The target is a DUF2196 domain-containing protein from Halobacteria.

Target sequence: MSADRPTREELRRGMAVEIEQTNAENADEADPIQGNIAKILSEEHTEPGGVKVELESGITGRVKSVVPE

Starting binder: EKSFLSPRARRQVNYRLAAKWFIKNFMGMDVKTFDLEANRKKVEAFLARMVKDGDLPKEGAKEIFKAIEKIAKENQ

A model of the two together, with the target as the first chain:
Amino acid sequence: MSADRPTREELRRGMAVEIEQTNAENADEADPIQGNIAKILSEEHTEPGGVKVELESGITGRVKSVVPE
Amino acid sequence: EKSFLSPRARRQVNYRLAAKWFIKNFMGMDVKTFDLEANRKKVEAFLARMVKDGDLPKEGAKEIFKAIEKIAKENQ
């Protein structure tokens, strides 16, 4: 499916991911931010735009993909 | 490899990733030629806005700024 973003259950603390920021001003023009998950913030299995997380840098955003090793 | 880093070391990698993203995507600049002194106010304003909007805690903003400073020094 064209919007197959990782679900909450597929994500764990420490995973390397790409996120898009929750502030939509830059979302379509910017590369995703890479980092490791510190906290999973969403409570739902899925959400529009992806599951919300906080990276170990402190930046929050919605997960676009899991980054391979 | 990043998966073998201590938690503290991995946070430093994460700060550097955020710093590179910022330079490339917000500033529209090549990380290897980025000049912080020419862009200091813009960097500070953007990080402050992220903190204000709740997208980044203050400590994270301080650490990302330090990572930006380090990248700029490496270019000298």

All structures and binding outcomes here are predicted by computation, and none is measured.

## Trial 1: N14Q/L17I

In binder helix 1, N14 hydrogen-bonds to target N36 and E56, and L17 rests against target Q34. What does N14Q/L17I do?

Prediction: The variant is a far poorer predicted binder than its parent, the starting design, and has no reliable pose. The longer glutamine may misplace the hydrogen bonds, though neither substitution is tested alone.

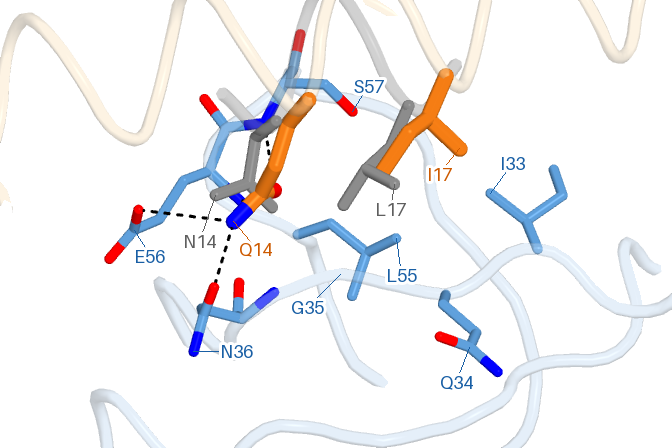
N14Q/L17I near target Q34, N36 and E56, with old side chains gray, new ones orange and target residues blue. Dashes in these pictures mark polar contacts in a single prediction; a bond that most other predictions lack is treated as absent in the text.

## Trial 2: R11K/D55Q

Binder R11, in helix 1, grazes target E56, while loop residue D55 shares a backbone hydrogen bond with target T60. How does R11K/D55Q fare?

Prediction: This pair gives a much poorer predicted binder whose placement is uncertain. Either substitution could be responsible.

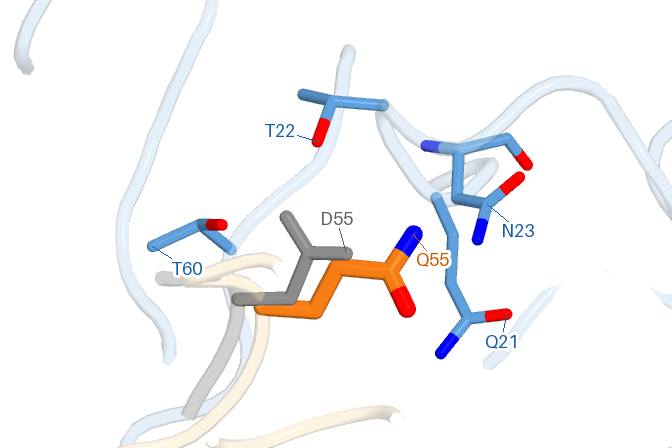
D55Q overlaid on the parent's pose, near target Q21 and T60.

## Trial 3: R11H

What if R11H alone replaces the binder arginine that brushes target E56?

Prediction: It is a far poorer predicted binder, with no dependable docking. Arginine's reach and charge may suit the acidic E56, but so light a contact hardly explains the size of the loss.

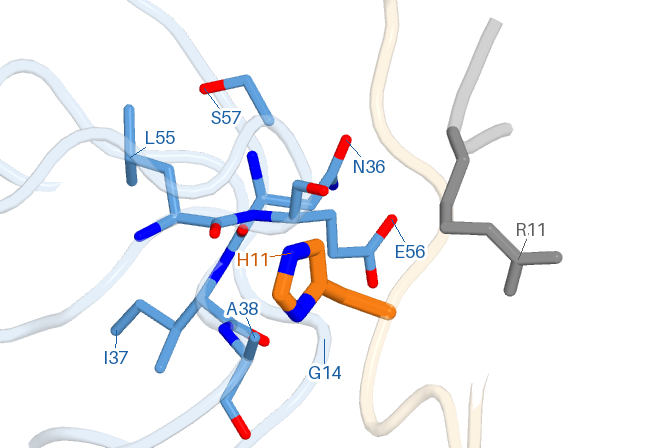
R11H overlaid on the parent's pose, near target N36, E56 and S57.

## Trial 4: D53G

Binder D53, in helix 2, has no lasting contact with the target. Does D53G matter?

Prediction: Predicted binding is about the same, and the parent stays. Glycine makes no steady contact either, suggesting that this side chain contributes little.

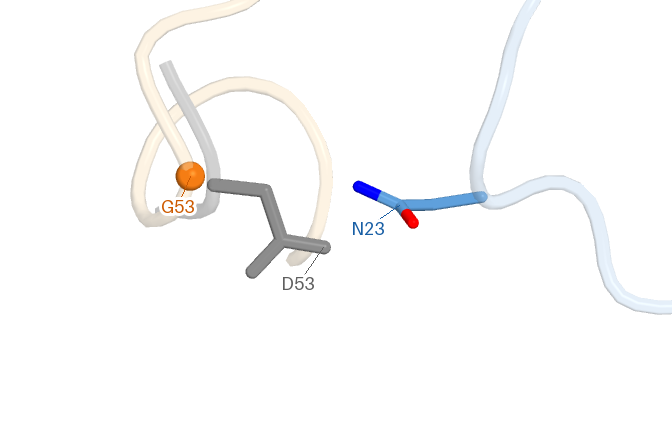
D53G near target N23.

## Trial 5: D55H

The binder loop meets the backbone of target T60 through D55. What follows from D55H?

Prediction: A much poorer predicted binder results, without a settled pose. Histidine has the same backbone groups, so aspartate's size or charge may help position the loop, which would also fit the D55Q trial.

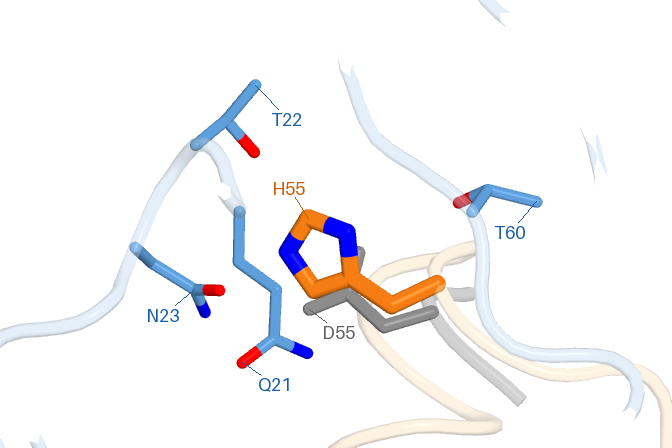
D55H near target Q21, N23 and T60.

## Trial 6: K24I/R49E

Binder K24, in helix 1, forms a salt bridge with target D31, while R49 in helix 2 has no steady target partner. What is the effect of K24I/R49E?

Prediction: The design becomes a far poorer predicted binder and cannot be placed reliably. Isoleucine cannot form the salt bridge, and glutamate may be repelled by this acidic target, but the two effects are not separated.

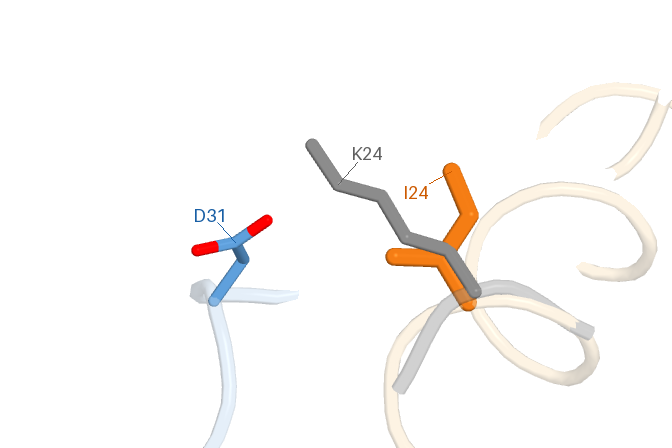
K24I overlaid on the parent's pose, beside target D31.

## Trial 7: L17I/F26V

In binder helix 1, L17 lies against target Q34, and F26 makes no consistent target contact. How does L17I/F26V compare?

Prediction: It is a better predicted binder and becomes the parent. I17 only skims target I33 and Q34. Binder R11 now packs against target E56, while binder R10, N14 and M50 lose packing against target E56, G35 and I59, respectively. The helix may sit differently, though the contacts do not clearly explain the gain. Tolerance of I17 here points to N14Q as the likelier problem in trial 1.

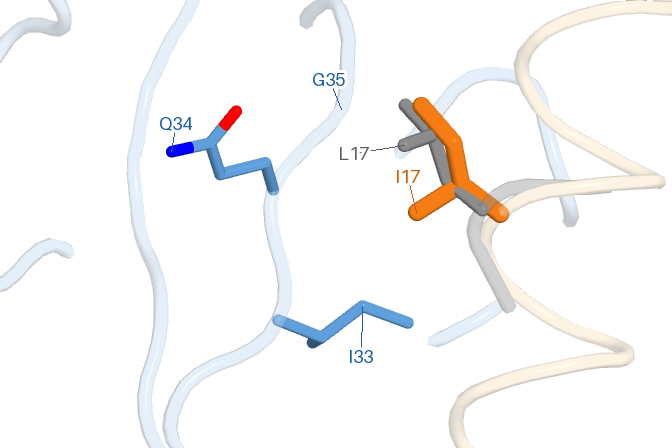
L17I beside target I33, Q34 and G35.

## Trial 8: E1S/F46K

Neither E1, at the binder's N terminus, nor F46, in helix 2, touches the target steadily. What comes of E1S/F46K?

Prediction: The pair yields a better predicted binder, and both substitutions carry forward. Neither new residue engages the target, but binder W21 gains packing against target I59. A more positive binder may suit the acidic target, although neither substitution can be credited alone.

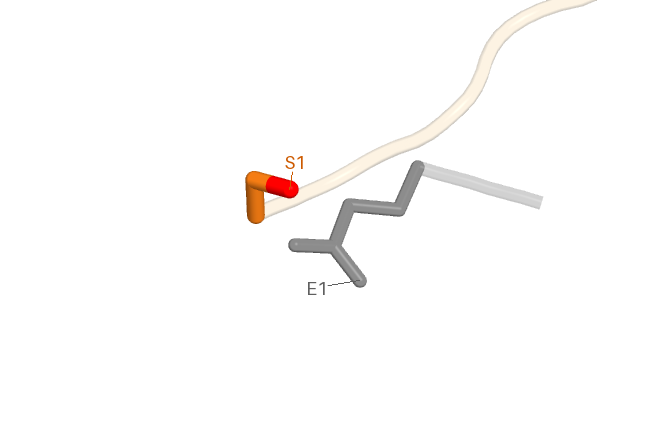
E1S with the old binder overlaid on the new pose and no target residue near enough to draw.

## Trial 9: R10M

Binder R10, in helix 1, leans on target N36 and forms a salt bridge with target E56. What happens with R10M?

Prediction: The variant is a comparable predicted binder, so the parent keeps R10. Methionine packs against both target residues. Binder D53 gains a hydrogen bond to target N23, and binder R11 loses one to the backbone of target E56. The new contacts may offset the missing salt bridge.

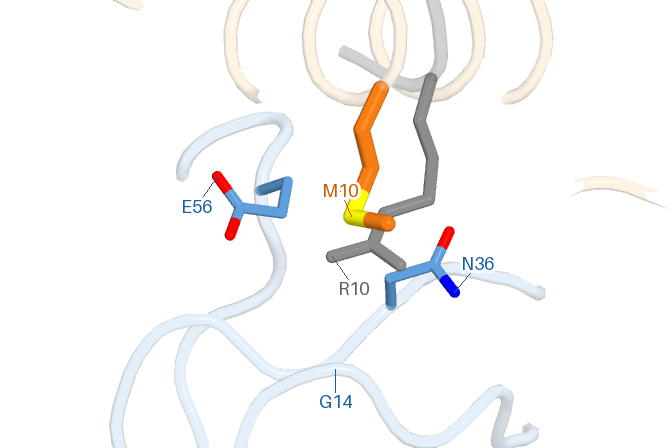
R10M near target G14, N36 and E56.

## Trial 10: A18L/P57Y

Binder A18, in helix 1, lightly touches target I33, S57 and I59, and binder loop residue P57 sits against target G58. Where does A18L/P57Y lead?

Prediction: It leads to a much poorer predicted binder with no trustworthy pose. Both substitutions add bulk, and either might crowd the target surface around G58 and I59.

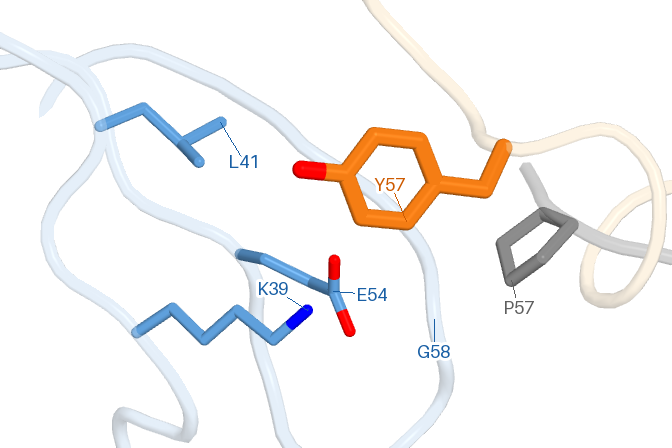
P57Y near target K39, L41, E54 and G58.

## Trial 11: N14D/L56A

Binder N14 hydrogen-bonds to target N36, including its backbone, while L56 in the binder loop covers target G58 and I59. What does N14D/L56A change?

Prediction: This is a far poorer predicted binder, and its position is unresolved. Aspartate lacks asparagine's hydrogen-bond donor and alanine offers little hydrophobic surface, so either could account for the drop.

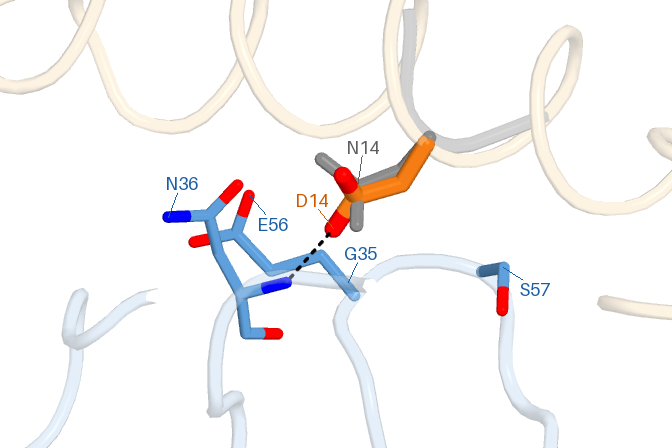
N14D among target G35, N36, E56 and S57.

## Trial 12: W21V/L56V

Binder W21, in helix 1, contacts target Q21, I33 and I59 and hydrogen-bonds to the backbone of target D31. Binder L56 lies over target G58 and I59. How does W21V/L56V perform?

Prediction: The result is a much poorer predicted binder, lacking a convincing pose. The shorter valines probably leave gaps around target I59, and valine cannot supply tryptophan's side-chain hydrogen bond.

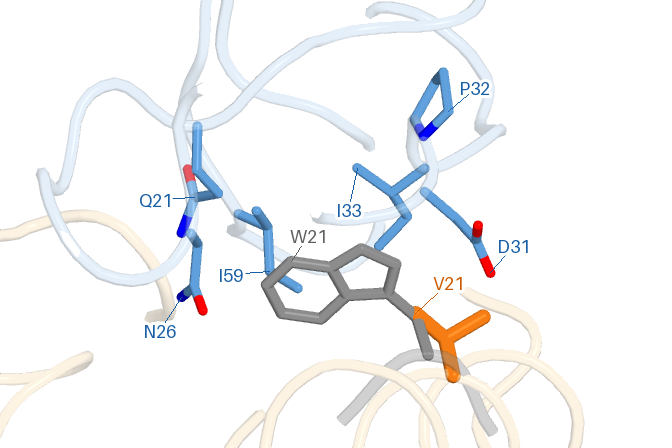
W21V overlaid on the parent's pose, near target Q21, D31, I33 and I59.

## Trial 13: W21Y/K24H

Target D31 takes a hydrogen bond from binder W21 and a salt bridge from binder K24. What about W21Y/K24H?

Prediction: Together they make a far poorer predicted binder with no clear placement. Tyrosine's donor sits differently, and histidine is shorter than lysine and mostly neutral, so either link to D31 may fail.

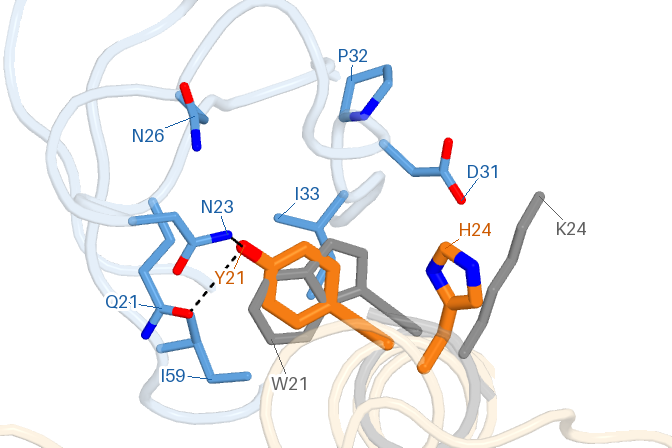
W21Y/K24H near target Q21, D31, I33 and I59.

## Trial 14: P57S

In the binder loop, P57 rests on target G58. How does the design respond to P57S?

Prediction: A better predicted binder emerges and becomes the parent. Binder S57 forms a backbone-to-backbone hydrogen bond with target G58, plausibly because serine has the backbone NH that proline lacks. Target Q21 loses its packing with binder W21 but gains packing and a hydrogen bond with binder D55.

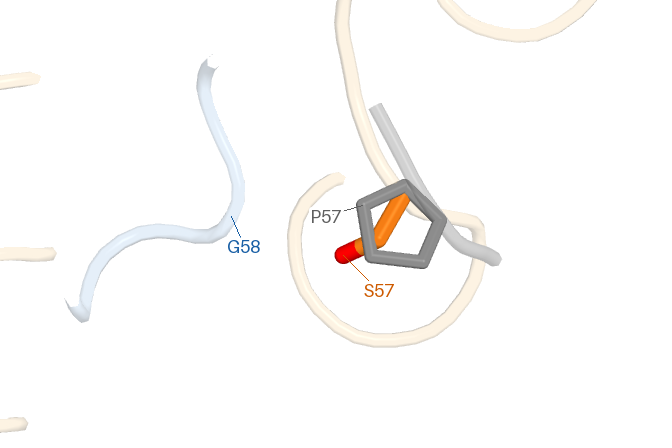
P57S beside target G58.

## Trial 15: L56Y

Binder loop residue L56 spans target G58 and I59. What difference does L56Y make?

Prediction: Predicted binding is essentially unchanged, and the parent keeps leucine. Tyrosine packs against target I59 only, and binder D55 loses its hydrogen bond to target Q21. Covering I59 may be this position's main role.

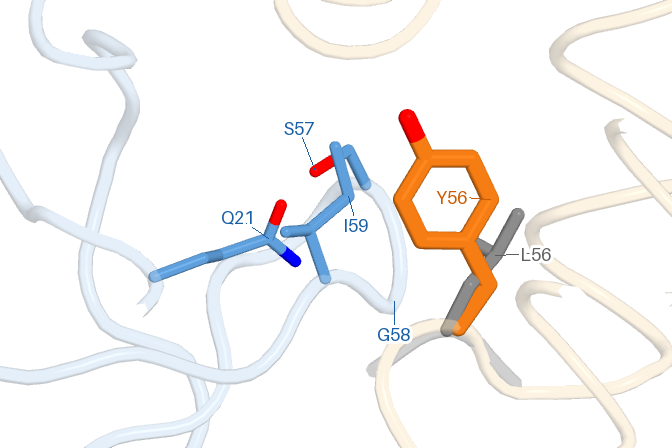
L56Y near target Q21, G58 and I59.

## Trial 16: N14M/A18L

In binder helix 1, N14 hydrogen-bonds to target N36 and E56, and A18 grazes target S57 and I59. What does N14M/A18L produce?

Prediction: It produces a poorer predicted binder, so the parent stands. M14 packs against target E56 and S57 without the hydrogen bonds, and L18 reaches target I59. Binder Y15, W21 and N25 gain contacts with target S57, Q21 and E25, respectively, but binder R10 loses its hold on target N36 and E56, as does binder I17 on target Q34. The lost polar contacts probably outweigh the gains. Since L18 can be accommodated here, P57Y is the stronger suspect in trial 10.

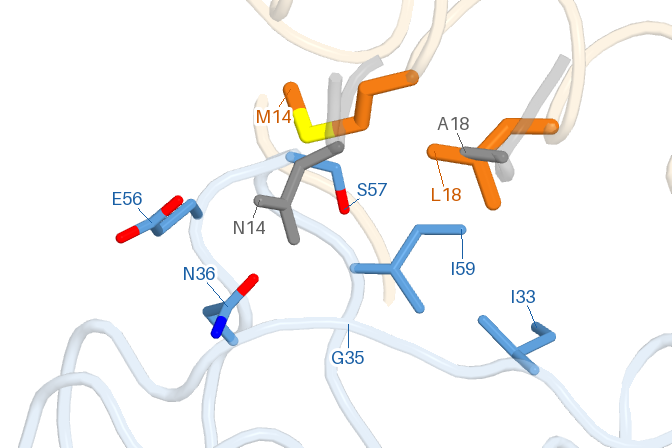
N14M/A18L near target N36, E56, S57 and I59.

## The resulting design

The best design comes from trial 14. It carries E1S/L17I/F26V/F46K/P57S and is a far better predicted binder than the start, with a confidently modelled interface.

Final binder: SKSFLSPRARRQVNYRIAAKWFIKNVMGMDVKTFDLEANRKKVEAKLARMVKDGDLSKEGAKEIFKAIEKIAKENQ

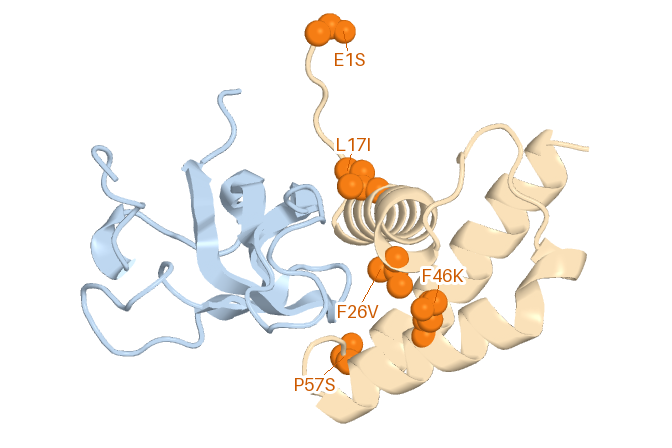
The whole final complex, with the target pale blue, the binder pale orange and side chains that differ from the start as orange spheres.

## What does this target want from a binder?

Along binder helix 1, the predictions favor arginine at 11, asparagine at 14 to hydrogen-bond with target N36 and E56, and tryptophan at 21 against target I33 and I59. Binder W21, K24 and N25 converge on target D31 through hydrogen bonds and a salt bridge. In the final model, binder R49 also pairs with target E25.

In the binder loop, they favor aspartate at 55 beside target Q21 and T60, a large side chain such as leucine or tyrosine at 56 over target I59, and serine at 57 to pair backbones with target G58. Binder position 10 tolerates methionine, and 53 tolerates glycine.

The predictions argue directly against histidine at binder positions 11 and 55. With less certainty, because those substitutions come in pairs, they also discourage replacing N14, W21 or K24, shrinking L56, reversing the charge at 49, or placing a bulky ring at 57.